Q: How does a binder cover a hydrophobic patch ringed by tyrosines and positive charges, when burying polar groups costs them their water? That is the problem at this site on a bacterial DJ-1/PfpI family protein.

The target is: MKYFKISILIFFLLASIFSYGKERCIKKKGKILMVIAYKYFRDEEYAIPREILEKNGWEVTVASWKKGTAVGMLGKRVKVDLELEKVNPDEYFGVIFVGGIGTVKLFDNKIAHKIAKEFYRSQKIIGAICFGPVILARSGILKGKKATCFYTKSKELEKYGAKYTGKSVEIDGRIITANGPKAAKEFVEKFIQLLKIYEK

The starting minibinder is: MSEAEELRMLLAPVQVMMDELAAQLAEFERAVLAQDDDDVSERGLREDKDMARRAQATFRAQEEMEELEVMFQEELDAL

A: It offers two helices and a connecting loop. All structures and outcomes here are computed, not measured. Each candidate is built on and compared with the reference, the best design so far.

Q: What does V32L do in the first helix?

A: Val32 rests against target Tyr40, Ile101, Val104 and Lys105. The mutation is predicted to weaken binding. Leucine still reaches those residues, but binder Gln35 and Met51 lose Tyr40, so the extra bulk may displace its neighbours.

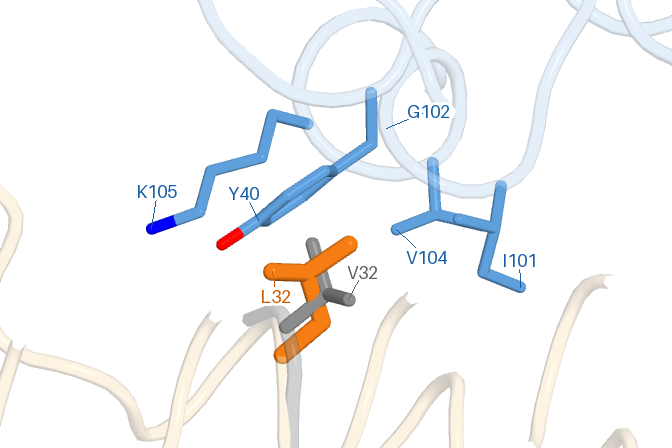
V32L, with the old side chain gray, the new one orange, and target residues including Tyr40, Ile101 and Val104 blue. Only one of the repeated predictions is pictured each time, with dashes for its possible hydrogen bonds; the text counts only contacts that most of the models share.

Q: And E29N?

A: Glu29 lies across target Ile101, Val104 and Phe131 and forms a salt bridge with Lys153. Asparagine is predicted to be very harmful. No reliable pose emerges, but a short polar group may sit badly against that hydrophobic surface.

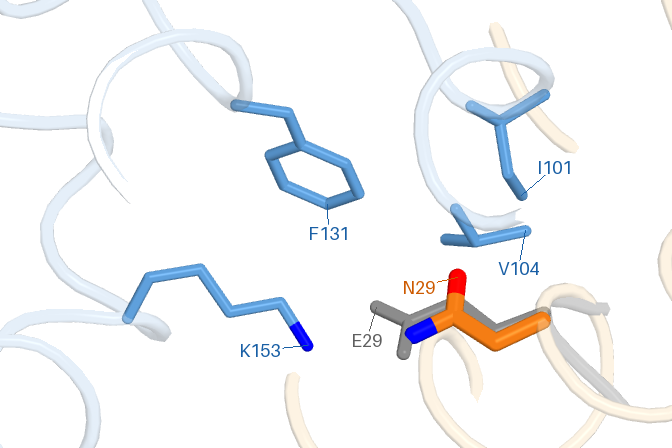
E29N beside target Ile101, Val104, Phe131 and Lys153.

Q: What about E29D, which keeps the charge?

A: It replaces the same glutamate and underperforms badly in silico. The pose is again uncertain. Charge alone seems insufficient, perhaps because the shorter chain holds its carboxylate too near the patch.

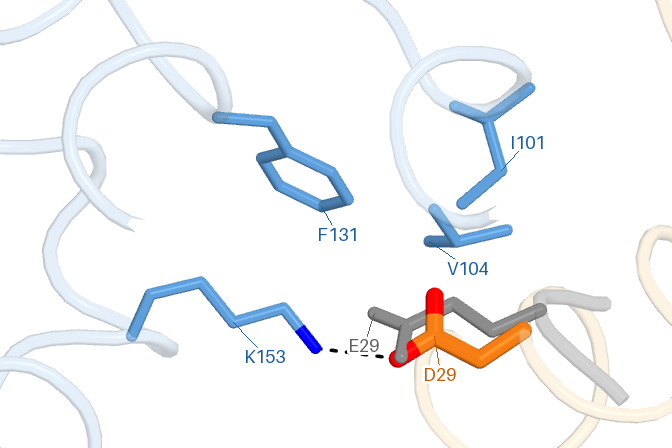
E29D beside target Ile101, Val104, Phe131 and Lys153.

Q: How does F59V fare in the second helix?

A: Phe59 nestles among target Met73, Ile101, Phe131 and Phe150. Valine is predicted to be deleterious. It only grazes target Arg42 and Met73, probably leaving the ring's space unfilled.

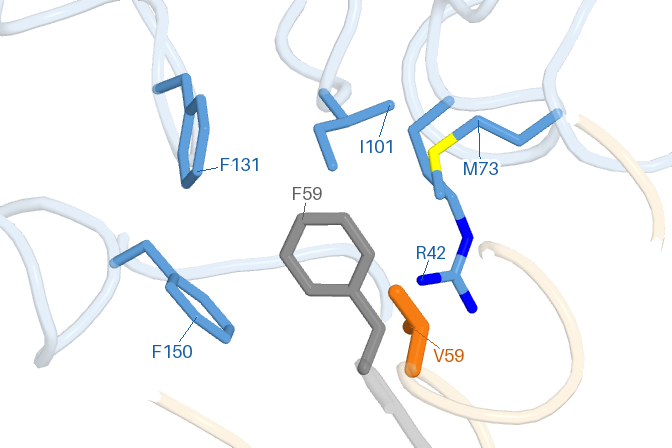
F59V among target Arg42, Met73, Ile101, Phe131 and Phe150.

Q: And A55K?

A: Ala55 lightly brushes target Met73 and Ile101. Lysine is predicted to weaken binding greatly. The complex cannot be modelled with confidence; a long, charged chain plausibly has no room there.

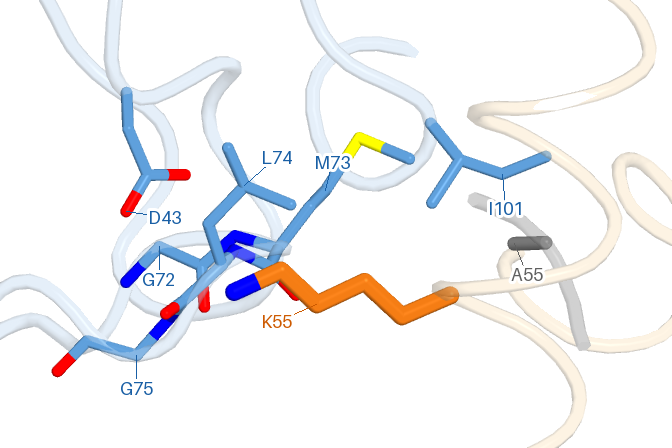
A55K laid onto the earlier design's pose, near target Asp43, Met73, Leu74 and Ile101.

Q: What happens with L25V+D48P?

A: Leu25 contacts target Ile101 and Phe131, while Asp48 pairs with target Lys39 and hydrogen-bonds to Tyr40. The candidate underperforms in silico. Both new residues make only glancing contact. Reduced packing, lost polar bonds or proline straining the helix could each contribute.

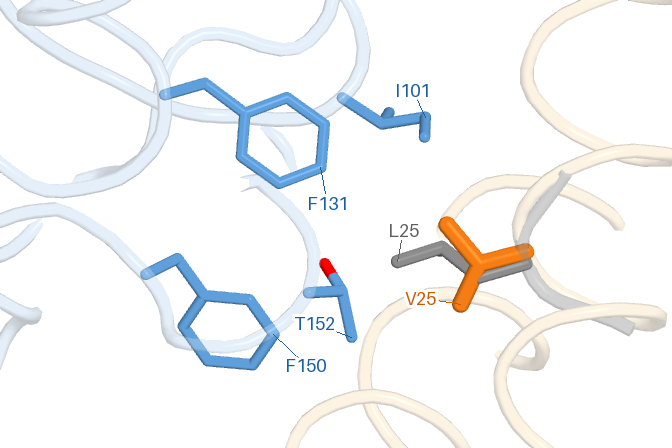
L25V near target Ile101, Phe131, Phe150 and Thr152.

Q: And A22Q+D48P?

A: Ala22 scarcely reaches target Thr152, and Asp48 holds Lys39 and Tyr40 as before. This pair is predicted to be harmful. Gln22 settles against Thr152, and Pro48 has only a backbone hydrogen bond to Tyr40. The shared proline is a suspect, though no candidate isolates it.

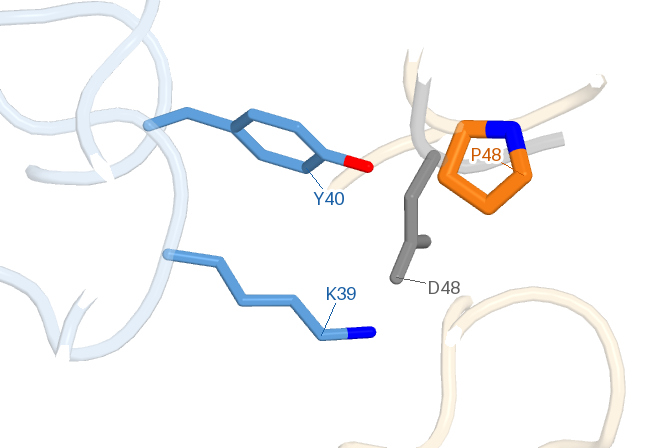
D48P beside target Lys39 and Tyr40.

Q: What does M51I do?

A: Met51 leans on target Tyr40. The mutation is predicted to be beneficial and enters the reference. Ile51 has no steady target contact in this model, while binder Met18 and Asp48 gain backbone hydrogen bonds to target Tyr151 and Tyr40, respectively. Some packing is lost elsewhere, so the contacts leave the gain unexplained.

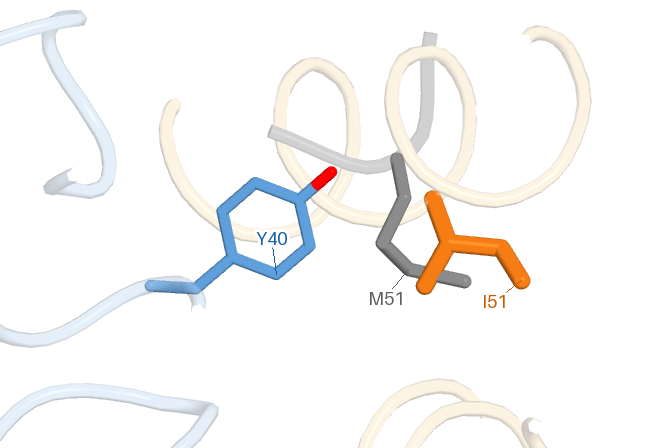
M51I beside target Tyr40.

Q: How about Q24K+L25R?

A: Gln24 makes no lasting target contact, and Leu25 lies against target Ile101 and Phe131. The pair is predicted to be strongly deleterious. No dependable pose results. Arginine may suit the hydrophobic patch poorly, or the target's lysines may repel either added charge.

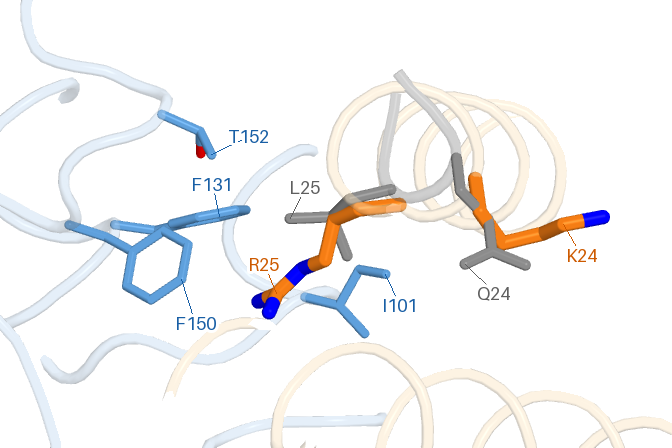
Q24K+L25R with target Ile101, Phe131, Phe150 and Thr152.

Q: And L33W?

A: Leu33 covers target Val104 and Lys105. Tryptophan underperforms in silico. It touches the same residues, so the contacts offer no explanation.

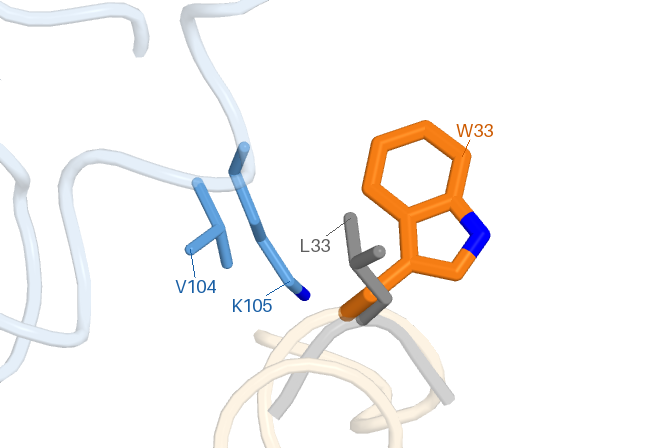
L33W beside target Val104 and Lys105.

Q: What does V32L do with Ile51 in place?

A: Val32 now touches target Ile101 and Val104. Leucine is again predicted to be harmful. It trades Val104 for target Tyr40, suggesting that the larger side chain cannot sit where valine does.

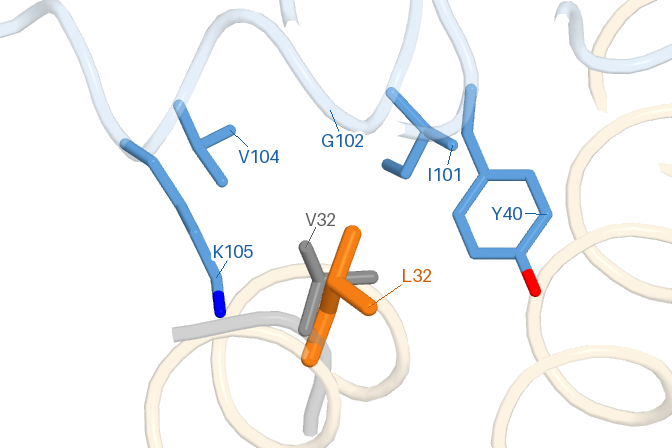
V32L near target Tyr40, Ile101, Val104 and Lys105.

Q: What about Q62A?

A: Gln62 meets target Phe150 and Tyr151 and hydrogen-bonds to the latter. Alanine is predicted to strengthen binding and joins Ile51 in the reference. It touches both rings without that bond. Elsewhere, binder Phe28, Val32 and Gln35 regain packing, while Leu25 leaves target Ile101 and Phe131. A smaller residue may let the helices settle differently.

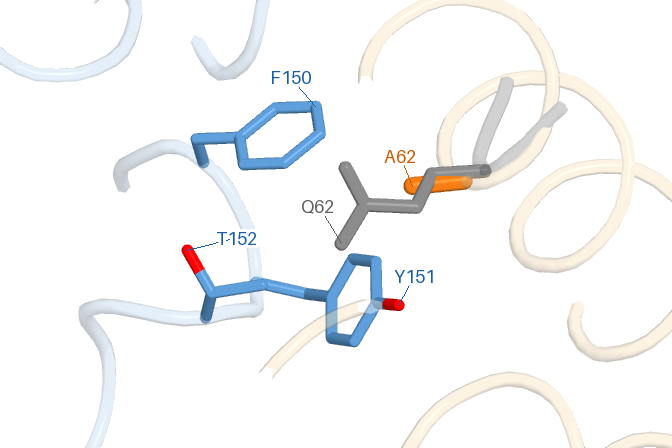
Q62A beside target Phe150, Tyr151 and Thr152.

Q: And V32W?

A: In this reference, Val32 contacts target Tyr40, Ile101, Val104 and Lys105. Tryptophan is predicted to be deleterious. It reaches target Lys39 but abandons Ile101 and Val104, and binder Phe28 and Gln35 lose contacts too. As with leucine, crowding is the likely cause.

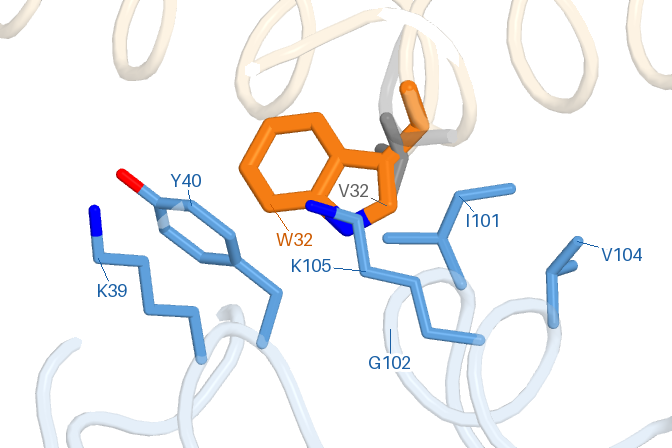
V32W among target Lys39, Tyr40, Ile101, Val104 and Lys105.

Q: How does F28I+D48T fare?

A: Phe28 rests on target Ile101, and Asp48 bonds with target Lys39 and Tyr40. The candidate outperforms the reference in silico, so both mutations carry forward. Ile28 keeps Ile101, while Thr48 hydrogen-bonds to Lys39 and lies against both it and Tyr40. Binder Phe59 also reaches target Cys130. The fit may be closer, but neither mutation can take the credit alone.

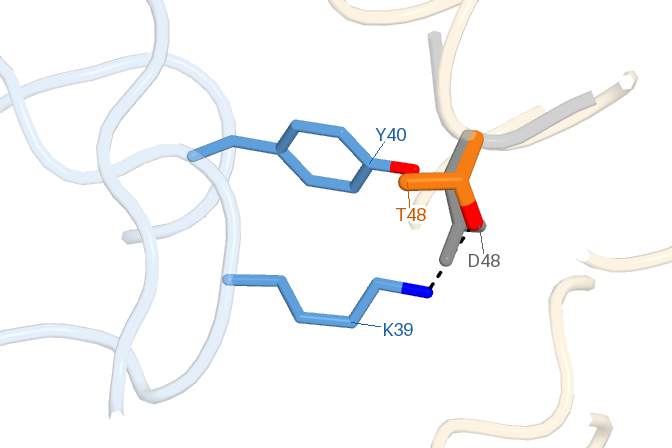
D48T beside target Lys39 and Tyr40.

Q: What about M18W+V32D?

A: Met18 touches target Tyr151 and makes a backbone hydrogen bond with it; Val32 sits among target Tyr40, Ile101, Val104 and Lys105. The pair is predicted to weaken binding sharply. Trp18 adds target Thr152 but loses the hydrogen bond. Asp32 gains a salt bridge to Lys105 but gives up Ile101 and Val104. A charge in that hydrophobic spot is probably costly, although tryptophan may share the blame.

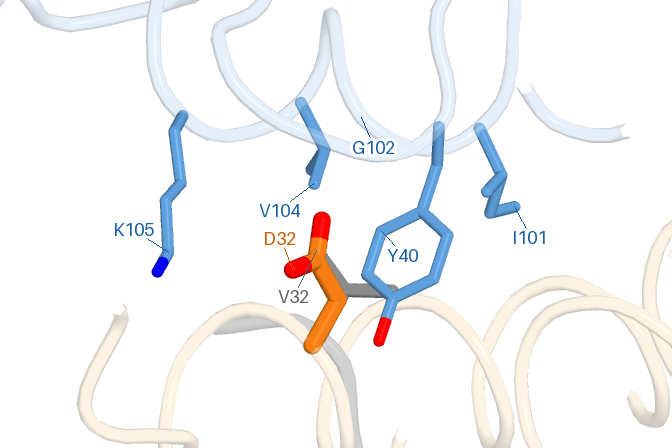
V32D near target Tyr40, Ile101, Val104 and Lys105.

Q: And D37T, in the loop?

A: Asp37 hydrogen-bonds to target Trp65 and forms a salt bridge with Lys105. The mutation is predicted to be neutral, and the reference stands. Thr37 instead touches target Lys39 and Lys105, with a backbone hydrogen bond to Lys39, which may offset the losses.

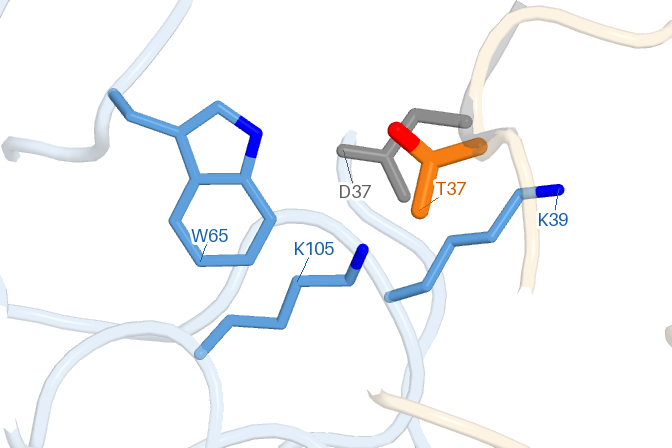
D37T with target Lys39, Trp65 and Lys105.

Q: What does E29A do?

A: Glu29 still spans target Ile101, Val104 and Phe131 and pairs with Lys153. Alanine is predicted to be harmless, though it is not adopted. It retains only Val104, so the salt bridge looks dispensable in this reference. Asparagine and aspartate, tried on the starting design, more likely suffer from misplaced polar groups.

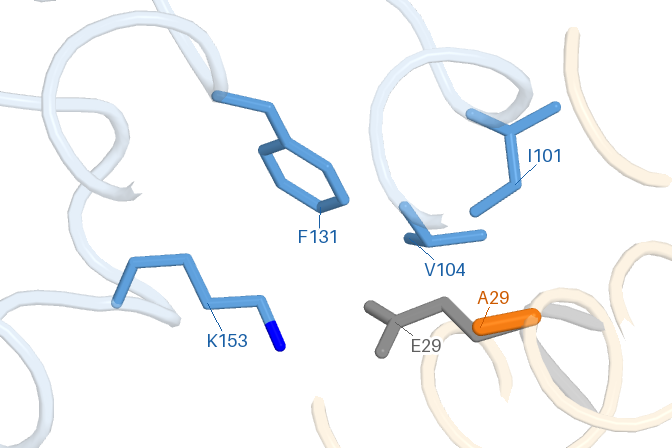
E29A beside target Ile101, Val104, Phe131 and Lys153.

Q: And M18F+Q56I?

A: Met18 engages target Tyr151, and Gln56 touches target Leu74. The candidate underperforms in silico. Phe18 preserves the Tyr151 contacts and Ile56 adds target Met73, but binder Phe59 loses target Cys130. That hints at a shifted fit, without showing which mutation is responsible.

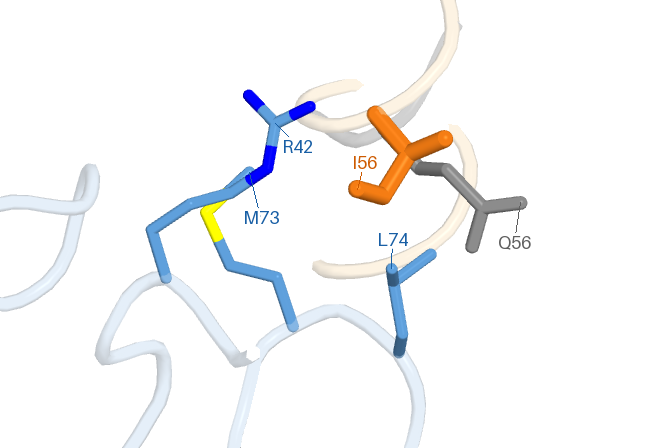
Q56I near target Arg42, Met73 and Leu74.

Q: Which design comes out best overall?

A: The one carrying F28I+D48T+M51I+Q62A, which far outperforms the start in silico and has a confidently predicted interface.

Its sequence is: MSEAEELRMLLAPVQVMMDELAAQLAEIERAVLAQDDDDVSERGLRETKDIARRAQATFRAAEEMEELEVMFQEELDAL

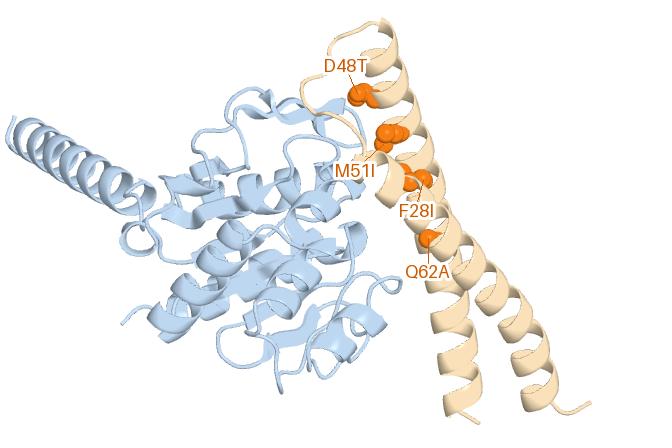
The whole final complex, with the target pale blue, the binder pale orange and side chains that differ from the start as orange spheres.

Q: So what does this target want from a binder?

A: The predictions favor a hydrophobic centre with carefully sized side chains. Binder position 59 suits an aromatic ring that fills the space among target Met73, Ile101, Phe131 and Phe150. Position 32 prefers compact valine, flanked by Ile28 and Leu33. Alanine is favored at 55 and 62, and isoleucine at 51. Thr48, supported only in combination with Ile28, meets target Lys39 and Tyr40.

Around the edge, binder Asp38, Glu63 and Glu67 pair with target Lys66, Arg42 and Lys182, though no candidate probes their worth. The salt bridges from binder positions 29 and 37 each appear expendable.

The predictions argue against extra bulk at 32, tryptophan at 33, valine at 59, lysine at 55, and asparagine or aspartate at 29. Proline at 48, arginine at 25 and aspartate at 32 also look unfavorable, although each appears only alongside another mutation.